Tuning a minibinder against a C2 domain-containing protein

The starting design is a 77-residue minibinder that rests its third and fourth helices against strands and loops of its target, a C2 domain-containing protein from Rhabditida (possibly just one domain of it). All structures and binding effects here are computed rather than measured, so they may be mistaken.

Target sequence: MYLRILSGQHLPRPRGSTAKGNSTDPYVVVEIFGCPTDCTEERTRTVKNDGANPAFDESFQFEITVPEMALIRFLVLDDDFIDDDFIGQYTIPFECLKNGYRHVPLLNNEGEVLENCTLFVHVAVTNRYGGGVMNNFRS

Starting binder: MDEVVEEFREMAREGFSKEEIYERAREVEKESDDLAKYLLNRIMILADSFGYPDEEFREYMLILLDGYEAYVEELSQ

On binder helix 3, Tyr38, Arg42, Ile45 and Leu46 cover a largely nonpolar target patch around Phe33, Met69 and Leu71. In the following loop, Ser49 hydrogen-bonds to target Arg73 and Gln89. Helix 4 sets Tyr60, Ile63 and Leu64 around target Pro93, and Tyr68 and Tyr71 against target Met69. Each variant is made from, and compared with, the best binder so far, called the template.

What does F50E/Y60D do, given that Phe50 grazes target Gln89 and Thr91 while Tyr60 lies against target Ile92, Pro93 and Cys96? The pair is predicted to diminish binding, and the variant cannot be placed reliably. Two new acids may be costly beside a largely nonpolar surface, though neither can be blamed alone.

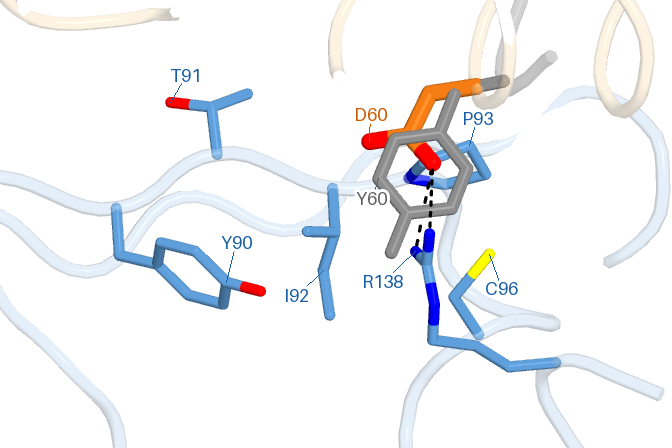
Y60D near target Ile92, Pro93 and Cys96, with the old side chain gray, the new one orange and target residues blue. In every panel, a dashed line is a polar contact in that particular model; the text goes by what most predictions agree on, which may be fewer bonds.

How does L46E fare, replacing a helix 3 leucine that rests on target Leu71? This variant is predicted to bind more weakly. Its position on the target is uncertain, but a carboxylate here would probably shed water without gaining a charged partner.

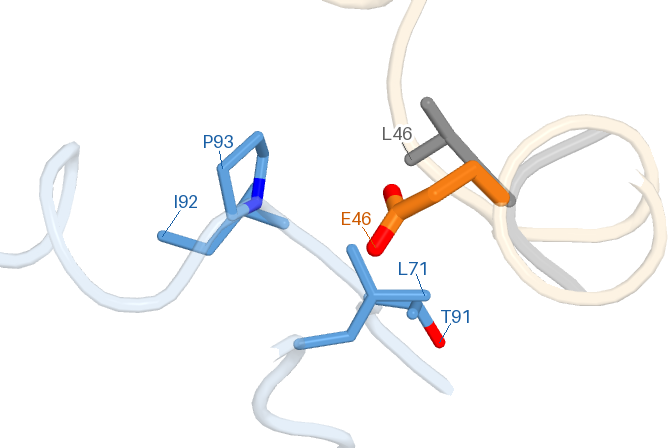
L46E laid onto the template's pose, near target Leu71, Thr91 and Ile92.

What about L46K/F50L/I63H/L64V, which changes Leu46 and Phe50 along with Ile63, on target Pro93 and Cys96, and Leu64, on target Leu71 and Pro93? The combination is predicted to be harmful, and no dependable binding arrangement emerges. Both charges have now appeared at position 46 in losing variants, which suggests a nonpolar preference, although three other substitutions could contribute here.

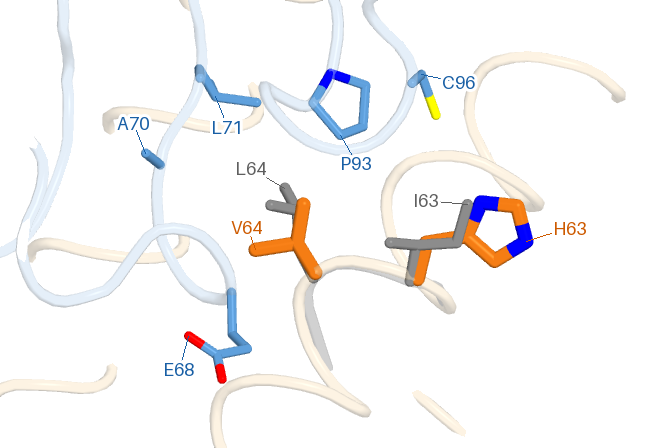
I63H/L64V laid onto the template's pose, near target Leu71, Pro93 and Cys96.

What follows from Y52M/E74R, when loop residue Tyr52 only brushes target Gly111 and Glu74, on helix 4, has no lasting contact? The pair is predicted to boost binding greatly and becomes the template. Arg74 forms a salt bridge with target Glu68, while Met52 lightly meets target Tyr90, Thr91 and Leu107. Hydrogen bonds appear from the binder's Phe50 backbone to target Gln89 and from binder Glu56 to target Tyr90, although binder Ser49 loses its hydrogen bonds and Leu46 eases off target Leu71. Complementing an acidic target residue is a plausible reason for the gain, but the two substitutions are not tested apart.

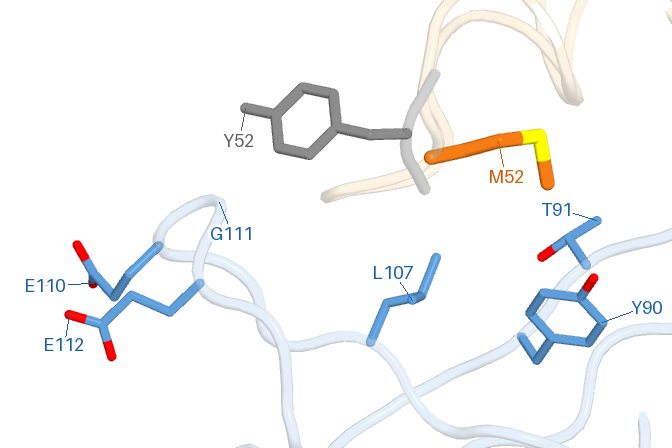
Y52M beside target Tyr90, Thr91, Leu107 and Gly111.

Binder Tyr38 now hydrogen-bonds to the backbone of target Gly34 and Cys35 and leans on target Met69. Ile45 covers target Phe33 and Leu71, Gly51 skims the target loop around Leu107, and Glu56 bonds to target Tyr90. What happens with Y38K/I45V/G51I/E56I? The variant is predicted to bind far more weakly, and its contacts cannot be read with confidence. Isoleucine cannot make the glutamate's hydrogen bond, and replacing glycine may strain the loop, but the cause is unresolved.

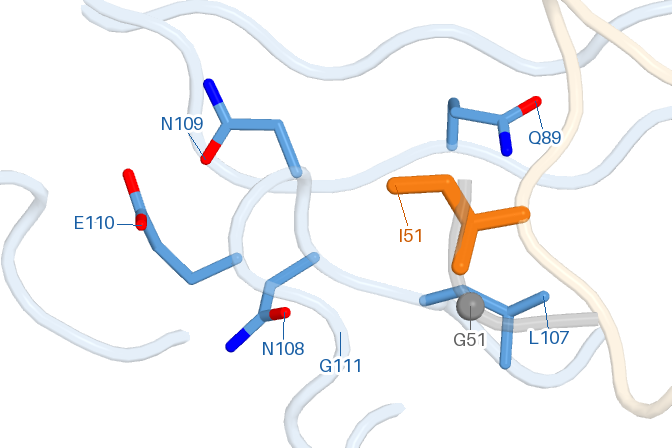
G51I laid onto the template's pose, near target Leu107, Asn108 and Gly111.

How does Y38L do alone, removing that tyrosine from target Gly34, Cys35 and Met69? It is predicted to be helpful and is carried forward. Leu38 gives up the backbone hydrogen bonds but still nestles against target Cys35 and Met69. A compact nonpolar fit may matter more here than hydrogen bonds that water could also supply.

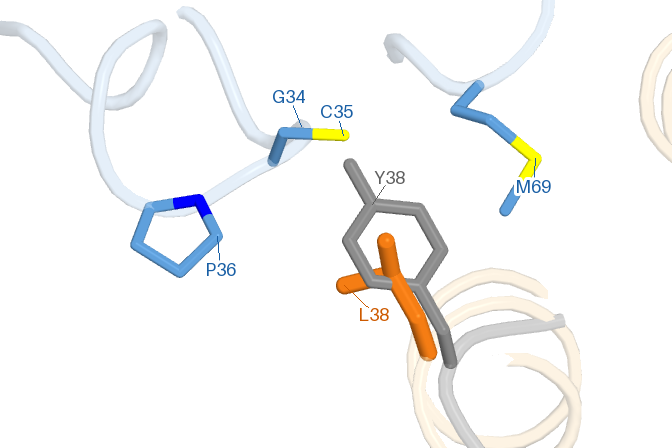
Y38L beside target Gly34, Cys35, Pro36 and Met69.

Where does I63Y/Y71R lead, with Ile63 seated on target Pro93 and Cys96 and Tyr71 spread across target Val66, Glu68 and Met69? These helix 4 substitutions are predicted to diminish binding sharply, leaving no trustworthy placement. Tyrosine may be too bulky at 63, or arginine may cover the target loop less well than a flat ring.

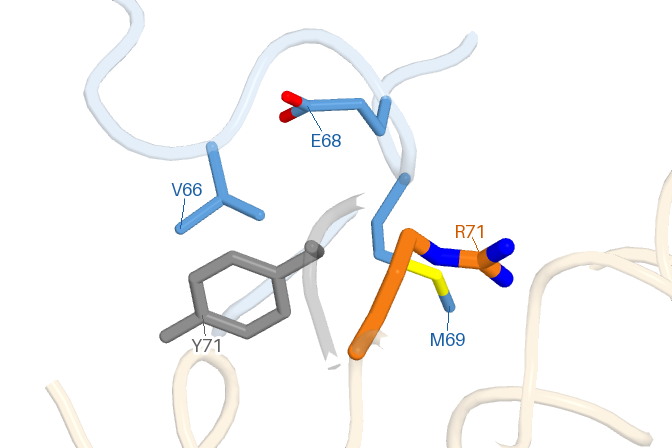
Y71R near target Val66, Glu68 and Met69.

What if that arginine comes as part of L38I/I45V/F50L/Y71R? In the template, Leu38 meets target Cys35 and Met69, Ile45 meets target Phe33 and Leu71, and Phe50 lies on target Asn109. The set is predicted to be very harmful. Ile38, Leu50 and Arg71 keep their predecessors' neighbors, and the Leu50 backbone bonds to target Gln89, but Val45 no longer reaches target Phe33. That gap may contribute, as may an Arg71 that gains no salt bridge despite adjoining target Glu68.

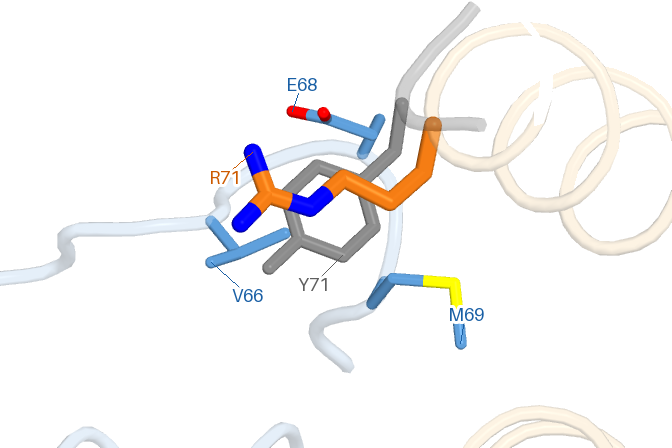
Y71R in this variant, with target Val66, Glu68 and Met69.

What comes of I45W/L46I/G51V/R74S, which alters Ile45 over target Phe33 and Leu71, the lightly engaged Leu46 and Gly51, and Arg74 opposite target Glu68? The variant is predicted to bind much more weakly and has no well-defined position. Serine cannot keep the salt bridge, and tryptophan may overfill the space that isoleucine occupies.

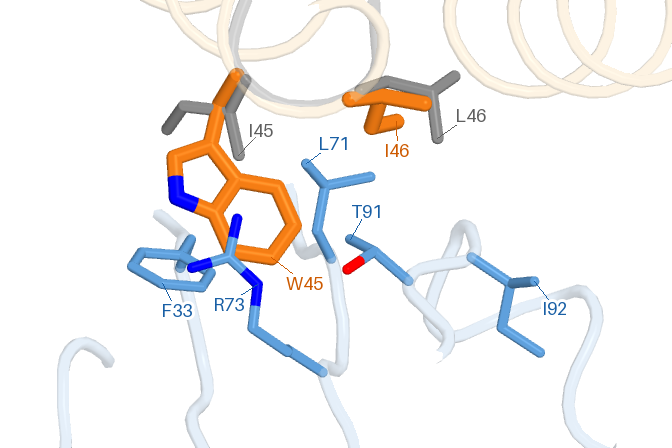
I45W/L46I laid onto the template's pose, near target Phe33, Leu71 and Arg73.

And S49T/E56F/G67H/A70H? Binder Ser49 grazes target Gln89 and Thr91, Glu56 bonds to target Tyr90, Gly67 skims target Glu68 and Glu95, and Ala70 has no steady partner. Together the substitutions are predicted to diminish binding severely. Without a reliable model of the complex, the lost glutamate bond and crowding where glycine sat are only candidate explanations.

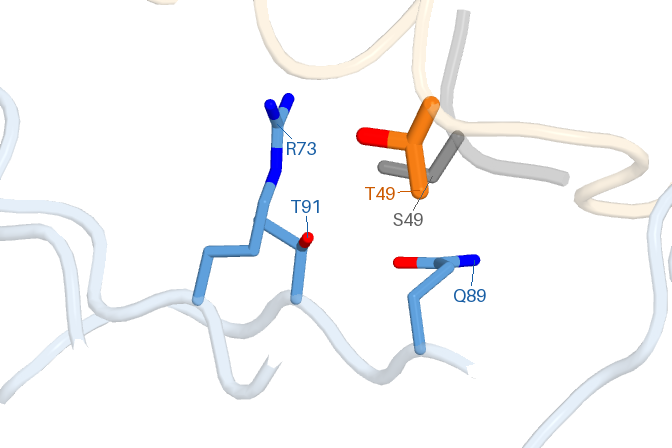
S49T near target Arg73, Gln89 and Thr91.

How does L39F/R42K/S49D/E56M compare? Besides Ser49 and Glu56, it replaces Leu39, which brushes target Met69, and Arg42, which lies along target Phe33, Gly34 and Leu71. It is predicted to be strongly harmful. Phe39 and Lys42 keep the same neighbors, and Asp49 bonds to the backbone of target Thr91, but Met56 only grazes target Tyr90 and binder Tyr71 slips off target Glu68. Every variant replacing Glu56 has fared badly, hinting that its hydrogen bond matters, though it never changes alone.

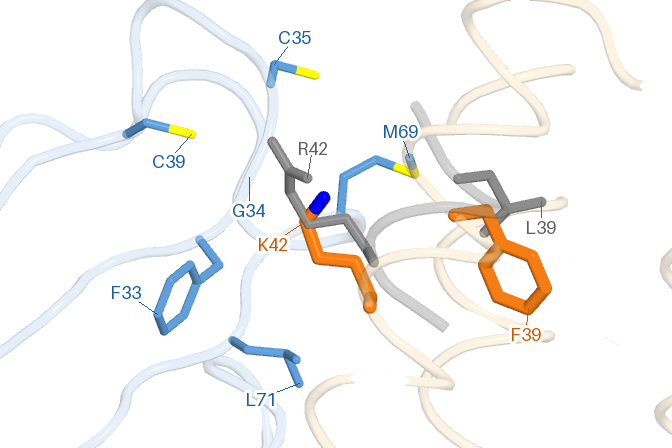
R42K/L39F near target Phe33, Gly34, Met69 and Leu71.

What is the effect of R42V/Y60S/Y71N/R74L? Arg42, Tyr71 and Arg74 sit as before, and Tyr60 hydrogen-bonds to target Tyr90 while covering target Ile92, Pro93 and Cys96. This variant is predicted to bind far more weakly. Val42 misses target Phe33, Ser60 keeps only target Pro93, Asn71 keeps only target Val66, and Leu74 forms no salt bridge. The bond from binder Glu56 to target Tyr90 also disappears. Shortening so many side chains probably strips away too much interface.

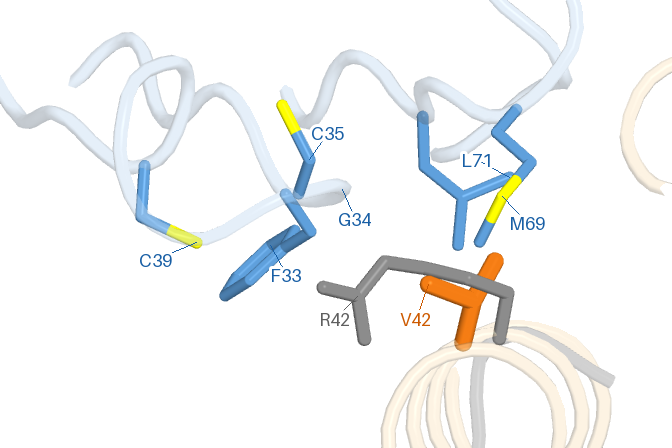
R42V near target Phe33, Gly34 and Leu71.

What does R42L do by itself, taking the arginine off target Phe33, Gly34 and Leu71? It is predicted to boost binding and joins the template. Leu42 fits among target Phe33, Met69 and Leu71, and binder Leu38 now reaches target Gly34. The arginine was probably serving mainly as a hydrocarbon chain, a job leucine can do without bringing a charge into the patch.

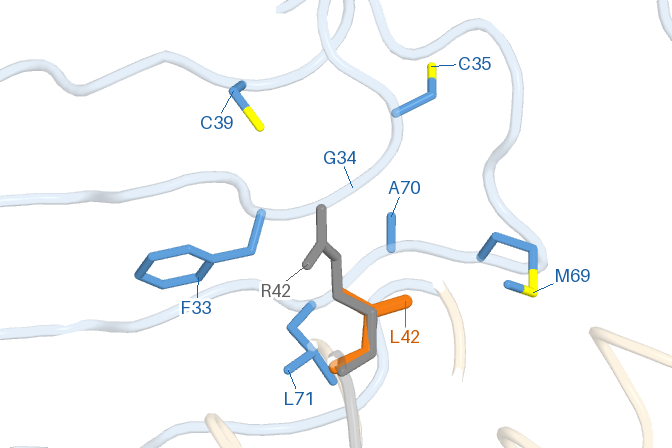
R42L among target Phe33, Met69 and Leu71.

What happens with L42R/F50P/Y60D/R74E, which reverts positions 42 and 74 while replacing Phe50, by target Gln89 and Asn109, and Tyr60, over the target's Pro93 patch? The set is predicted to be harmless, with about the same result as the template, which stays. Arg42 keeps the leucine's neighbors and bonds to the backbone of target Met69. Pro50 adds packing against target Phe86 and Gln89, and binder Ser49 bonds to target Thr91. Meanwhile, Asp60 retains only target Pro93, and Glu74 faces a like charge in target Glu68. Gains in the loop may be offsetting losses elsewhere.

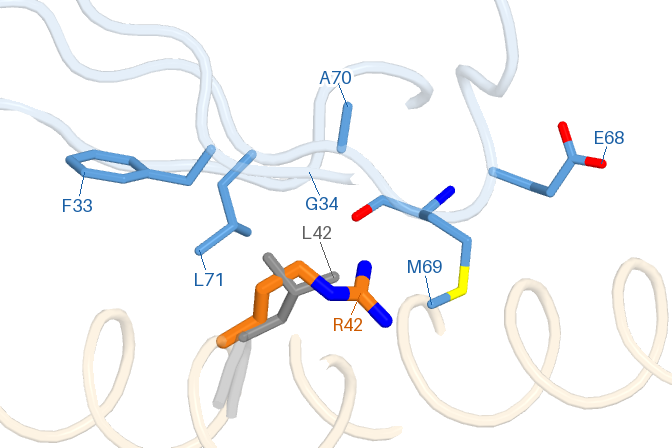
L42R near target Phe33, Met69 and Leu71.

What does S32A do to a binder loop residue that has no lasting target contact? It is predicted to leave binding essentially unchanged and is not kept. Ala32 also stays clear of the target, which probably explains the indifference.

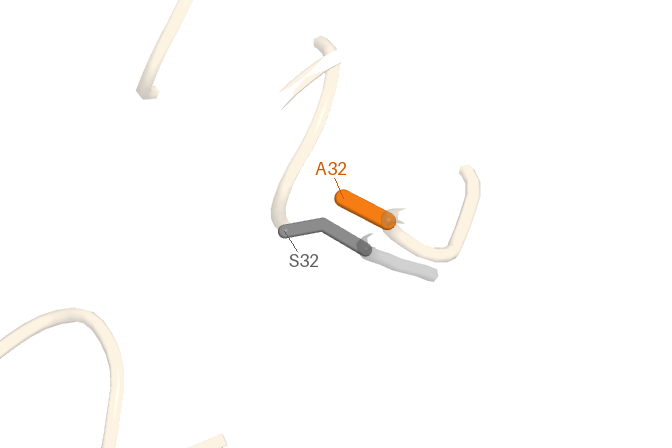
S32A, with no target residue close enough to be drawn.

How does L38Y/L39V/Y60N/L64A turn out? Leu38 covers target Gly34, Cys35 and Met69, Leu39 brushes target Met69, Tyr60 sits as before, and Leu64 spans target Leu71 and Pro93. The substitutions are predicted to diminish binding greatly. Tyr38 lies on target Pro36 and Met69, Val39 remains peripheral, Asn60 holds only target Pro93, and Ala64 loses both of the leucine's partners. Undoing the favorable Leu38 and leaving a hollow at 64 are likely costs.

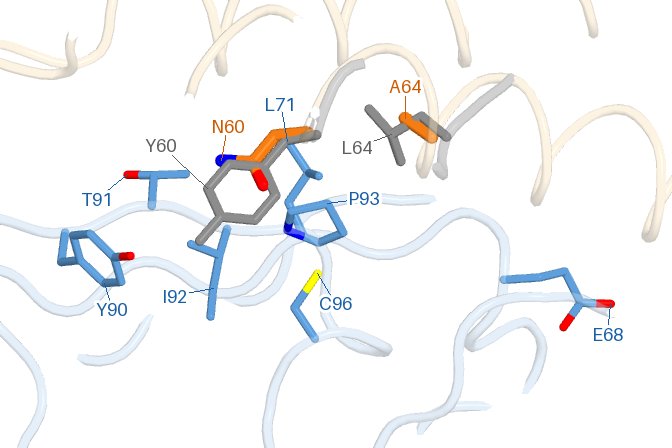
Y60N/L64A near target Leu71, Tyr90, Pro93 and Cys96.

What about S49A/F50P/Y60N/I63V, with Ser49 and Phe50 beside target Gln89, and Tyr60 and Ile63 sharing target Pro93 and Cys96? This variant is predicted to bind more tightly and becomes the template. Ala49 makes only light contacts, while Pro50 settles against target Phe86 and Gln89 and keeps the backbone hydrogen bond to the latter. Asn60 touches target Pro93, Val63 keeps the isoleucine's partners, and binder Leu46 returns to target Leu71. Proline may steady the loop in a useful shape, which would fit both variants containing it, but its effect is never isolated.

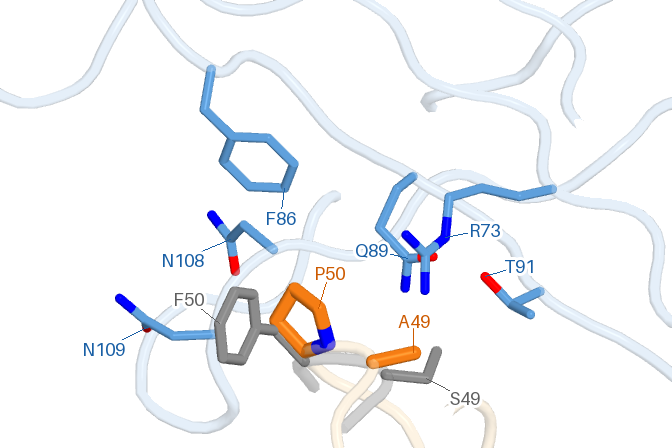
F50P/S49A near target Arg73, Phe86, Gln89 and Thr91.

That variant is the best overall. It carries Y38L/R42L/S49A/F50P/Y52M/Y60N/I63V/E74R, has a confidently modelled interface, and is predicted to bind far more tightly than the starting design.

Final binder: MDEVVEEFREMAREGFSKEEIYERAREVEKESDDLAKLLLNLIMILADAPGMPDEEFRENMLVLLDGYEAYVERLSQ

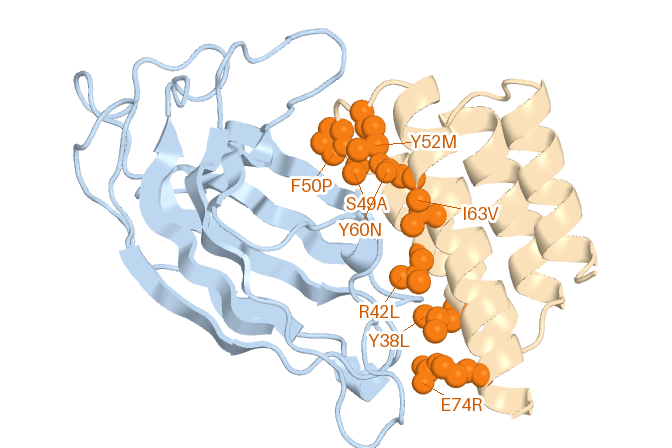
The whole final complex, with the target pale blue, the binder pale orange and side chains that differ from the start as orange spheres.

The predictions favor medium-sized nonpolar side chains on helix 3, over target Phe33, Cys35, Met69 and Leu71. Leucines at binder positions 38, 42 and 46 have the clearest support, from single substitutions, and Ile45 completes the patch. On helix 4, they favor valine or isoleucine at 63 and leucine at 64 around target Pro93, with Tyr71 across target Val66, Glu68 and Met69. Binder Tyr68 also meets target Met69 but is never varied, and position 60 can do without its ring, at least alongside Pro50.

Around this core, the favored design pairs binder Arg74 with target Glu68, binder Lys18 with target Glu110 and binder Glu56 with target Tyr90, and sets Pro50 against target Phe86 and Gln89. The predictions argue against a charge at 46. More tentatively, since these changes come in groups, they discourage shrinking or greatly enlarging Ile45, trimming Leu64, adding bulk at Gly51 or Gly67, and replacing Glu56 or Tyr71.